A tyrosine on one strand of an AMP-binding protein from Bacillales lay within reach of two helices of a 94-residue minibinder. Around it, this target offered a mostly nonpolar helical surface, fringed by loops and charged side chains.

Target sequence: SQAASTPDQLAVVSGEEQLTYHELEQRSSRLAEQLRRAGVERGDYVGIMAERNTHTITRTLAILKVGAAYMPIDPKYPDQRIAYMLKDSGAKVVLIGDQKPEALKADEVTTLSMLT

Starting binder sequence: MDEEDEKEFKKVLKELEKARKEAKKELKKLRKSAKNGSKEKKGILKILIEFVNENFSAQTEFFRKRRFSRKYTRETTDLLIDEFELILKFFRKR

Predicted structure:
Amino acid sequence: SQAASTPDQLAVVSGEEQLTYHELEQRSSRLAEQLRRAGVERGDYVGIMAERNTHTITRTLAILKVGAAYMPIDPKYPDQRIAYMLKDSGAKVVLIGDQKPEALKADEVTTLSMLT
Amino acid sequence: MDEEDEKEFKKVLKELEKARKEAKKELKKLRKSAKNGSKEKKGILKILIEFVNENFSAQTEFFRKRRFSRKYTRETTDLLIDEFELILKFFRKR
């Protein structure tokens, strides 16, 4: 049985579970354009500090449409590690949830919230 | 910097490659079964197959060229694998 799974994690992804394929296409295209306007180019890395249960399909498609790769960053990493990852990767943009992490306030990267 | 970090790095790369192959196999199966599906569904699945190849390759090369700690490499790989499982779960039901 699969009774050990936590429904709360799946429920957060449910926002995308209700989207049609047409809506996914539209949302991912809009996010891709935001990434391009922020300077993301083919071959760049885009940081992701959002949890796996938020906008997973939309953000993945958007990054791929730009030709970029994403770099997951756990918000619980030490600030210096996050800064190192962003500098070493050359990432210009970090996708975030509803609040800008303290670790990013001193960095030159652009943050984009996926909640709006 | 030590020998244990390098062993963990090689292990993580093997796990990532295994996950890539499994995700690619399942995405191809889903794309075949969606042959009569909407244009949007077919297009999205095509993009995801390209993602499995391109992003895994880029991520693997990124890790090879960097001296990241064993913990970072493991955690990043686990998040990537988990994200692919969420994507596959989404499309298995649709």
């Amino acid at each position: 049985s699969q009774a050990a799974s936590t429904p709360d994690q799946l429920a957060v992804v449910s926002g995308e579970e209700q989207l049609t394929y047409h809506e996914l296409e539209q949302r991912s295209s809009r996010l891709a354009e935001q990434l391009r306007r922020a300077g993301v180019e083919r071959g760049d890395y885009v940081g992701i500090m959002a949890e796996r249960n938020t906008h997973t399909i939309t953000r993945t498609l958007a990054i791929l449409k730009v030709g970029a790769a994403y770099m997951p960053i756990d918000p619980k990493y030490p600030d210096q590690r996050i800064a190192y990852m962003l500098k070493d990767s050359g990432a210009k943009v970090v996708l975030i949830g509803d609040q800008k992490p303290e670790a990013l306030k001193a960095d030159e990267v652009t943050t984009l919230s996926m909640l709006t | 910097m030590d020998e244990e970090d390098e062993k963990e790095f090689k292990k993580v790369l093997k796990e990532l490659e295994k996950a890539r192959k499994e995700a690619k196999k399942e995405l191809k199966k889903l794309r075949k079964s969606a042959k009569n599906g909407s244009k949007e569904k077919k297009g999205i699945l095509k993009i995801l197959i390209e993602f499995v190849n391109e992003n895994f390759s880029a991520q693997t090369e990124f890790f090879r060229k960097r001296r990241f700690s064993r913990k970072y490499t493991r955690e990043t790989t686990d998040l990537l694998i988990d994200e692919f499982e969420l994507i596959l779960k989404f499309f298995r039901k649709r």

The tyrosine was target Y70. The binder's second helix ran from target Y21 past L61 and L64 to Y45, the following loop met target Y84 and D88, and the third helix returned across target P72, T60 and I57. All structures and changes in binding described here were computed by a model, not measured. Each trial edited the best binder so far, called the parent, and was compared with it.

Trial 1 combined R66V and F90R. In the binder's loop, R66 had formed a salt bridge with target D88 and a hydrogen bond to its backbone, while F90, on the third helix, had rested against target E16, L24 and I57. The variant ranked lower and was dropped. The model could not place it reliably, so no new contacts could be read. Losing a charge pair and putting a charge on a largely nonpolar patch were both plausible causes.

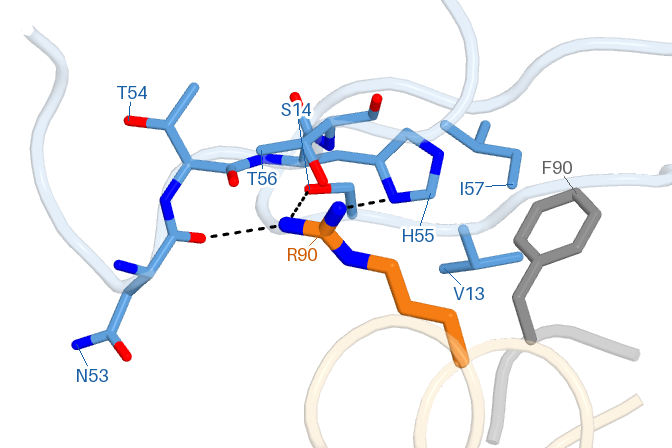
F90R near target T56 and I57, with the old side chain in gray, the new one in orange and target residues in blue. Here and below, any dashes link polar atoms that lie close in one sampled model; the text goes by what most predictions agree on, which may be fewer bonds.

Trial 2 made I44L on the second helix and F68Y in the loop. The isoleucine had touched target Y21 and L61, and the phenylalanine target Y84. This design was predicted to bind better and became the parent. L44 lay against target L24, E25 and L61, while Y68 kept Y84, reached M85 and hydrogen-bonded to D88. The added hydroxyl probably suited the nearby carboxylate, although the reshaped contact at binder position 44 could equally have helped.

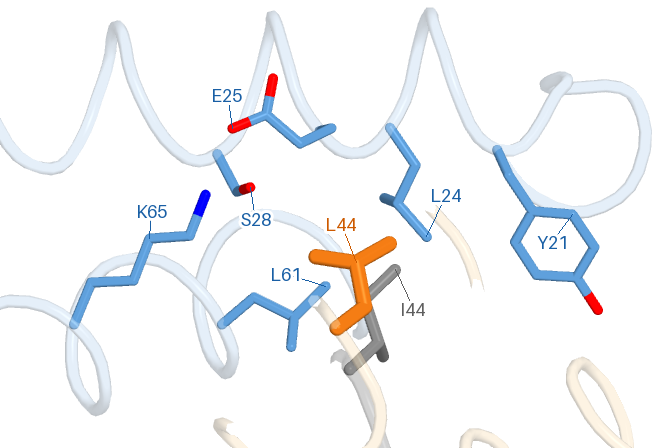
I44L among target Y21, L24, E25 and L61.

Trial 3 paired E40Y with E83S. On the second helix, E40 had touched target Y21, H22 and E25, hydrogen-bonding to H22. On the third, E83 had contacted target T56, paired with R59 and hydrogen-bonded to Y70. The ranking hardly moved, and the parent stayed. Y40 covered the same residues without the hydrogen bond, and S83 merely touched target Y70, suggesting that neither glutamate's polar contacts were essential.

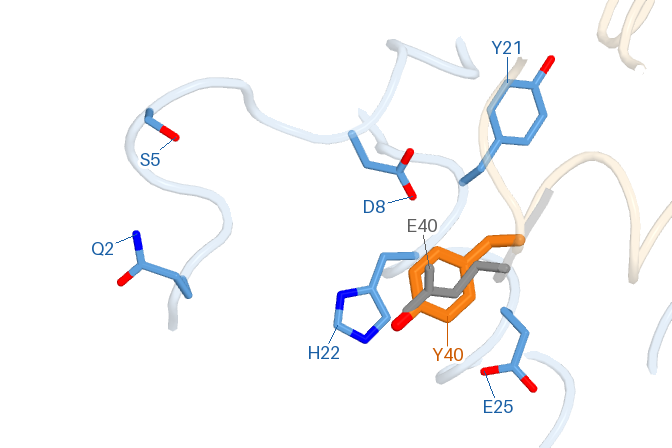
E40Y beside target Y21, H22 and E25.

In trial 4, R66Y replaced the arginine paired with target D88, and E75G removed a third-helix glutamate that had only grazed target Y77. By the model, the result was less likely to bind, and it was discarded. Y66 hydrogen-bonded to target D88 and the backbone of S89, but binder Y68 lost its own bond to D88, and G75 made no lasting contact. The disturbed loop may have been responsible, or the glycine, which tends to destabilize helices.

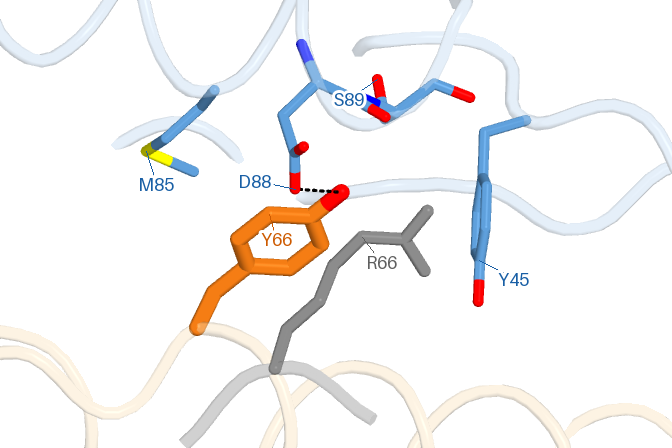
R66Y next to target D88 and S89.

Trial 5 introduced I47F and F51R, a turn apart on the second helix, where the old side chains had touched target K65 and L64, respectively. The design ranked higher, and both edits were carried forward. F47 spanned target L64 and K65, and R51 hydrogen-bonded to the backbone of target L64, G67 and A68. Arginine can donate to carbonyls exposed at a helix end, and a phenyl ring covers more surface than isoleucine, so either could have contributed.

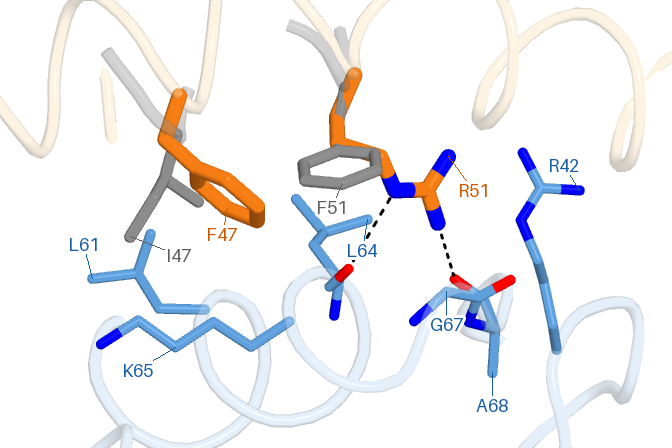
F51R and I47F near target L64, K65, G67 and A68.

Trial 6 tested R66K, again at the partner of target D88, with L86R on the third helix, where leucine had contacted target L10 and T56. Predicted binding was worse, so neither was kept. K66 still touched target D88 but formed neither the salt bridge nor the backbone hydrogen bond, and R86 retained only T56. Positive charge alone apparently did not reproduce arginine's reach and geometry, though the lost leucine contact may also have mattered.

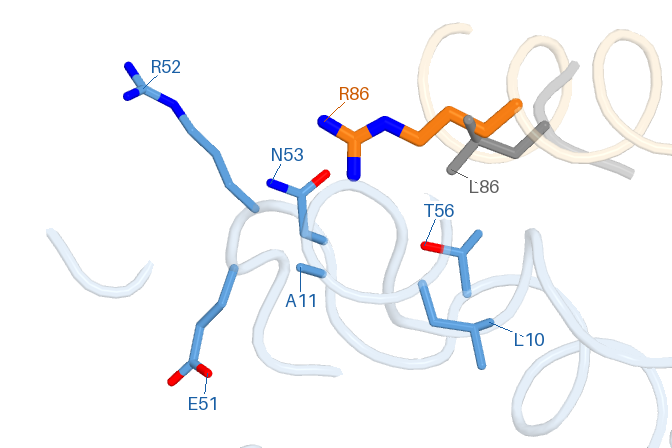
L86R near target L10, R52 and T56.

Trial 7 put R66D opposite target D88 and, with I87A, shortened a third-helix side chain that had leaned on target T60. The variant ranked far lower and was rejected. D66 brought negative charge close to target D88, A87 only brushed target I57, and binder R51 lost some backbone hydrogen bonds. Repulsion in the loop and lost nonpolar bulk on the helix probably compounded each other.

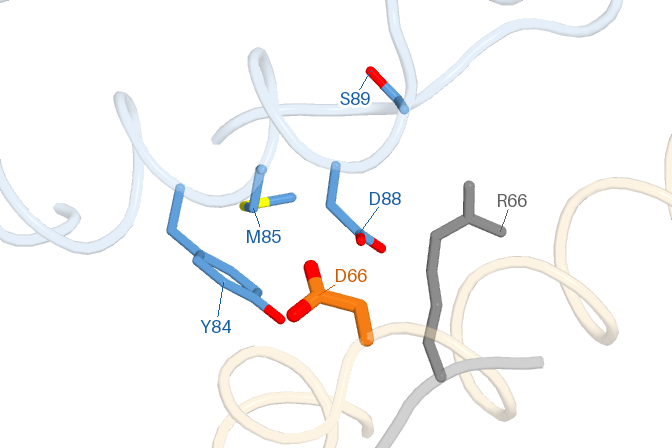
R66D beside target Y84, D88 and S89.

Trial 8 changed neighboring turns of the third helix through E83I and L86M. The glutamate had paired with target R59 and touched Y70, and the leucine had met target L10 and T56. The model judged this design more likely to bind, making it the new parent. I83 nestled against target T56, T60 and Y70, while M86 extended along target R52, N53 and T56. Threonine methyl groups and a tyrosine ring suit a nonpolar partner, so better packing plausibly outweighed the lost salt bridge, although neither edit was tested alone.

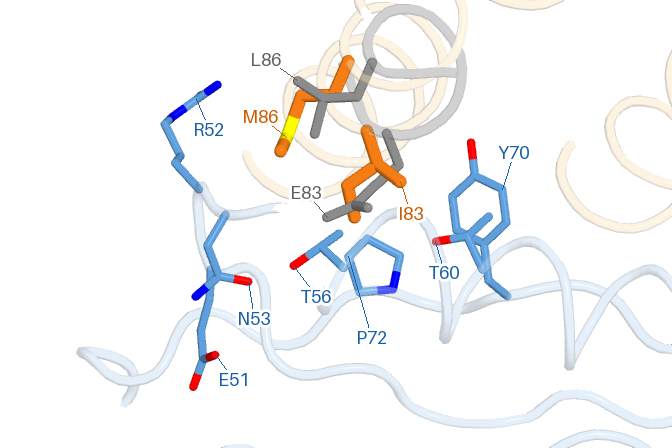
E83I and L86M among target R52, N53, T56, T60 and Y70.

Trial 9 joined E40G, at the contact with target Y21, H22 and E25, to Y72D, where a third-helix tyrosine had rested on target R81. Predicted binding was about the same, and the parent stood. G40 scarcely reached target Y21, while D72 formed a salt bridge with target R81. A gain may have offset a loss, or both positions may have mattered little.

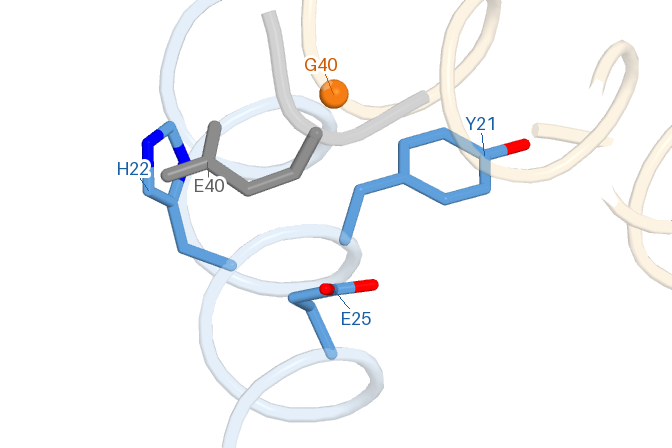
E40G near target Y21, H22 and E25.

Trial 10 made R51I and F62Y on the second helix. The arginine had bonded to the backbone of target L64, G67 and A68, close to the like-charged target R42, and the phenylalanine had lain against target Y45, M71 and S89. The variant ranked level with the parent and was not adopted. I51 touched target L64, and Y62 preserved the ring's contacts. The arginine's hydrogen bonds thus seemed replaceable, perhaps because removing it also relieved repulsion.

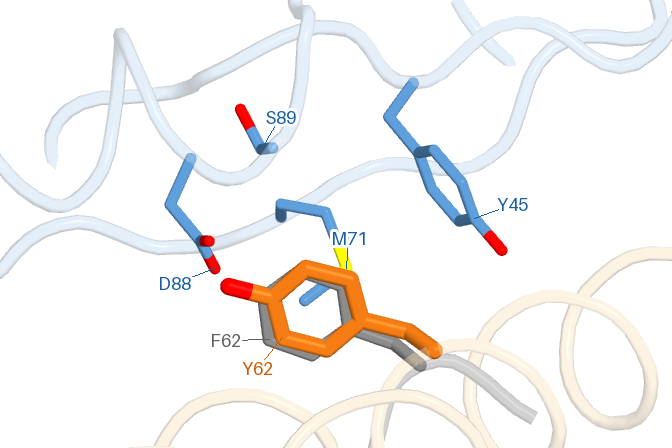
F62Y against target Y45, M71 and S89.

Trial 11 combined L80D and R94L. On the third helix, L80 had contacted target Y70 and P72, while the terminal R94 had touched target Y21 and bonded to the backbone of L19. This variant was predicted to bind worse and was set aside. D80 hydrogen-bonded to target Y70 but lost P72, and L94 barely reached target Y21. Stripping water from a carboxylate beside these rings was a likely cost, though the weakened terminal contact could have added to it.

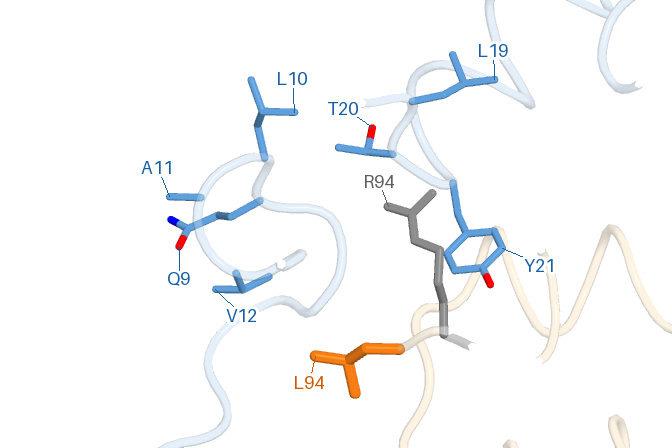
R94L near target L19, T20 and Y21.

In trial 12, S38Q altered a loop serine that had skimmed target Y21, and Y72M replaced the ring on target R81. The ranking was essentially unchanged, so the parent remained. Q38 found no steady partner, while M72 spread across target R81, Y84 and M85. Binder R66 lost its salt bridge to target D88 as binder R67 came into contact with that aspartate, so losses and gains may have balanced.

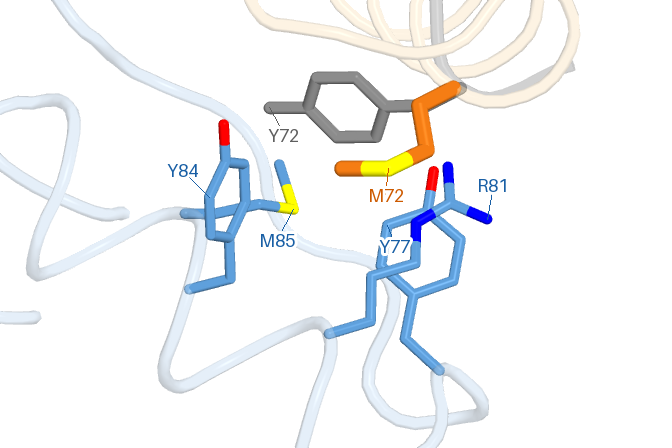
Y72M beside target R81, Y84 and M85.

Trial 13 tried Y72L, at the same contact with target R81, and L79I, whose leucine had touched target A50, P72 and D74 from the third helix. The design was about as likely to bind, by the model, and was not kept. L72 met target Y77 and M85, and I79 held P72 and D74. These nonpolar exchanges seemed to trade one adequate fit for another.

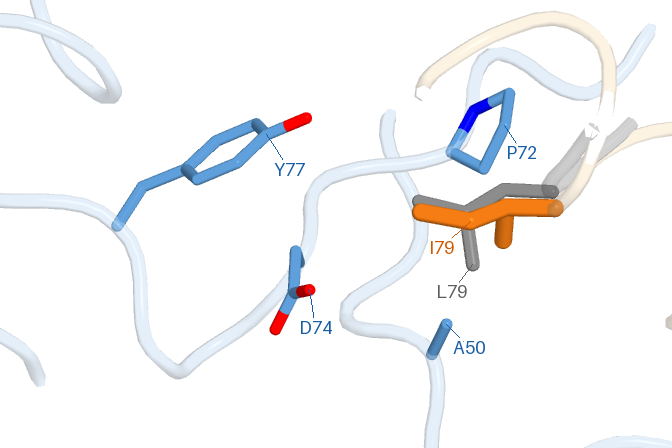
L79I near target A50, P72 and D74.

Trial 14 set Y72K at the position facing target R81 and added F84V, where a third-helix phenylalanine had only grazed target Y70. It ranked alongside the parent, which was retained. K72 lightly touched target R81 and Y84, and V84 remained marginal to target Y70. With opposite charges both tolerated, binder position 72 appeared to contribute little.

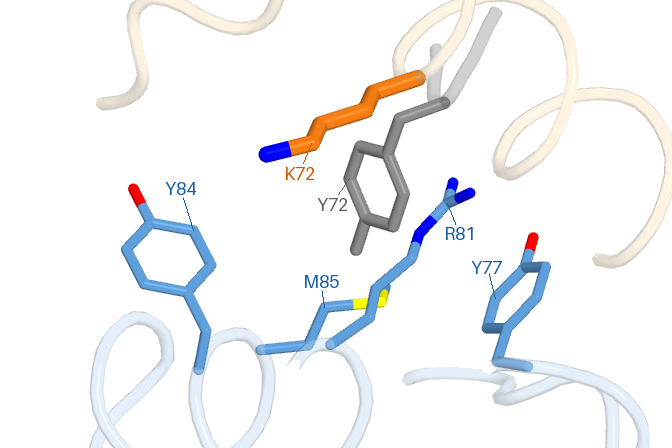
Y72K near target R81 and Y84.

Trial 15 brought together E54L on the second helix and E75R on the third, whose glutamates had formed salt bridges with target R42 and R81, respectively. No clear change in binding was predicted, and neither edit was adopted. L54 just brushed target G67, while R75 paired with target D74 and lay against Y77. With both acidic and basic target residues nearby, binder position 75 could evidently accommodate either charge.

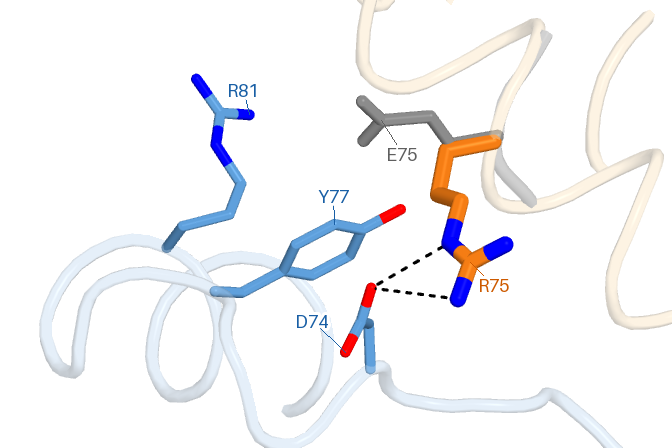
E75R among target D74, Y77 and R81.

Trial 16 combined S38G, at the faint contact with target Y21, and Y72D, opposite target R81. The variant ranked about the same, leaving the parent in place. G38 had no stable contact, and D72 again paired with target R81 without evident benefit. Binder R67 took over the salt bridge to target D88 from R66, suggesting that a neighboring arginine could fill that role.

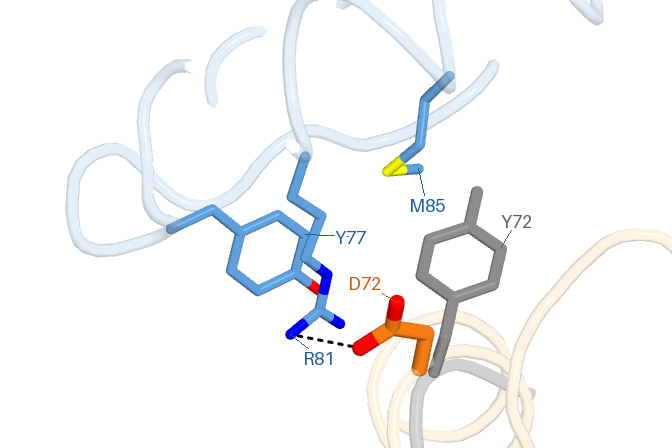
Y72D near target Y77, R81 and M85.

Trial 17 made A58M and F90M. On the second helix, A58 had hydrogen-bonded through its backbone to target Y45, while F90 had covered target L19, Y21, L24 and I57. Predicted binding held steady, and the parent was kept. M58 preserved the bond and added contact with target G43, Y45 and A69. M90 lost target L19 but gained A11 and V12, so this patch seemed to accept a large nonpolar side chain without needing a ring.

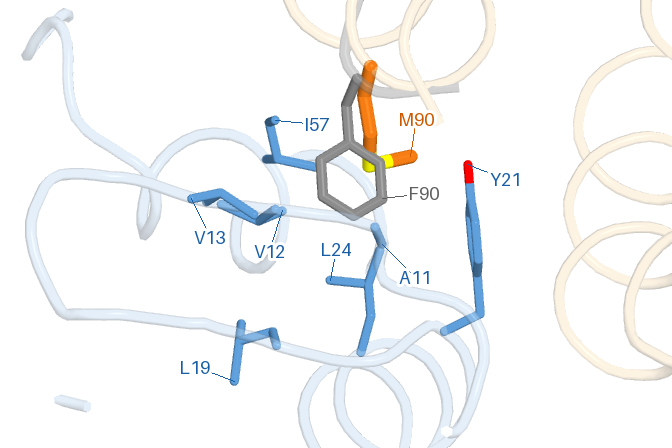
F90M among target A11, V12, Y21, L24 and I57.

Trial 18 paired E54D, shortening the partner of target R42, with R94N, replacing the arginine that had met target L19 and Y21. The model saw no real difference, and the edits were dropped. D54 lost steady contact with the target, while N94 touched target L10, A11 and Y21. Neither the salt bridge nor the terminal hydrogen bond appeared necessary.

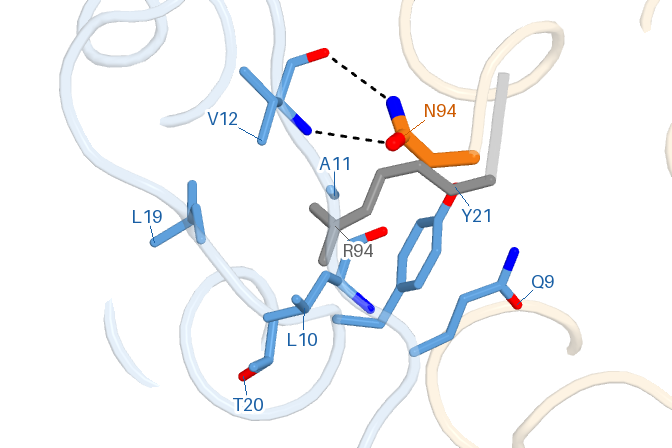
R94N near target L10, A11 and Y21.

Trial 19 applied A58L, at the backbone bond to target Y45, and R94H, at the contact with target L19 and Y21. This design ranked about even with the parent and did not replace it. L58 kept the bond and touched target G43, Y45 and A69, and H94 retained only target Y21. The contacts did not explain why extra coverage from binder position 58 brought no gain. Tolerance at position 94 made L80D the likelier cause of the decline in trial 11.

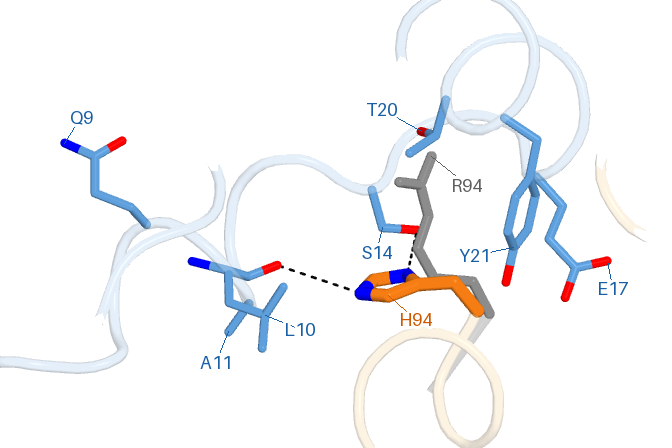
R94H near target T20 and Y21.

The best design overall came from trial 8 and carried I44L, I47F, F51R, F68Y, E83I and L86M. It ranked far higher than the starting binder, and its interface was predicted with confidence.

Final binder sequence: MDEEDEKEFKKVLKELEKARKEAKKELKKLRKSAKNGSKEKKGLLKFLIERVNENFSAQTEFFRKRRYSRKYTRETTDLLIDIFEMILKFFRKR

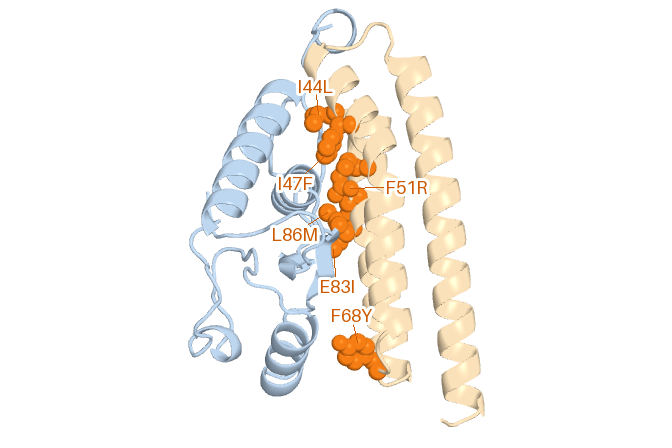
The final complex, with the target in pale blue, the binder in pale orange and the side chains that differ from the start as orange spheres.

The predictions favored a broad nonpolar face on the third helix: binder L80 and I83 around target Y70, M86 and I87 along target T56, I57 and T60, and phenylalanine or methionine at binder position 90 against target Y21 and L24. On the second helix they favored L44 and F47 against the target helices, with arginine or isoleucine at position 51 and an aromatic ring at 62. At target D88, the preferred arrangement was a loop arginine with Y68 nearby. Binder positions 38, 40, 54, 58, 72 and 94 were permissive, and salt bridges to target R42 and R81 offered little evident advantage.

The changes to avoid, by the model, were replacing binder R66, especially with an acid, shrinking I87, and putting charge at positions 80, 86 or 90. Because every edit came with a partner, these preferences were inferences from pairs, and whether any of the designs really binds remained unknown.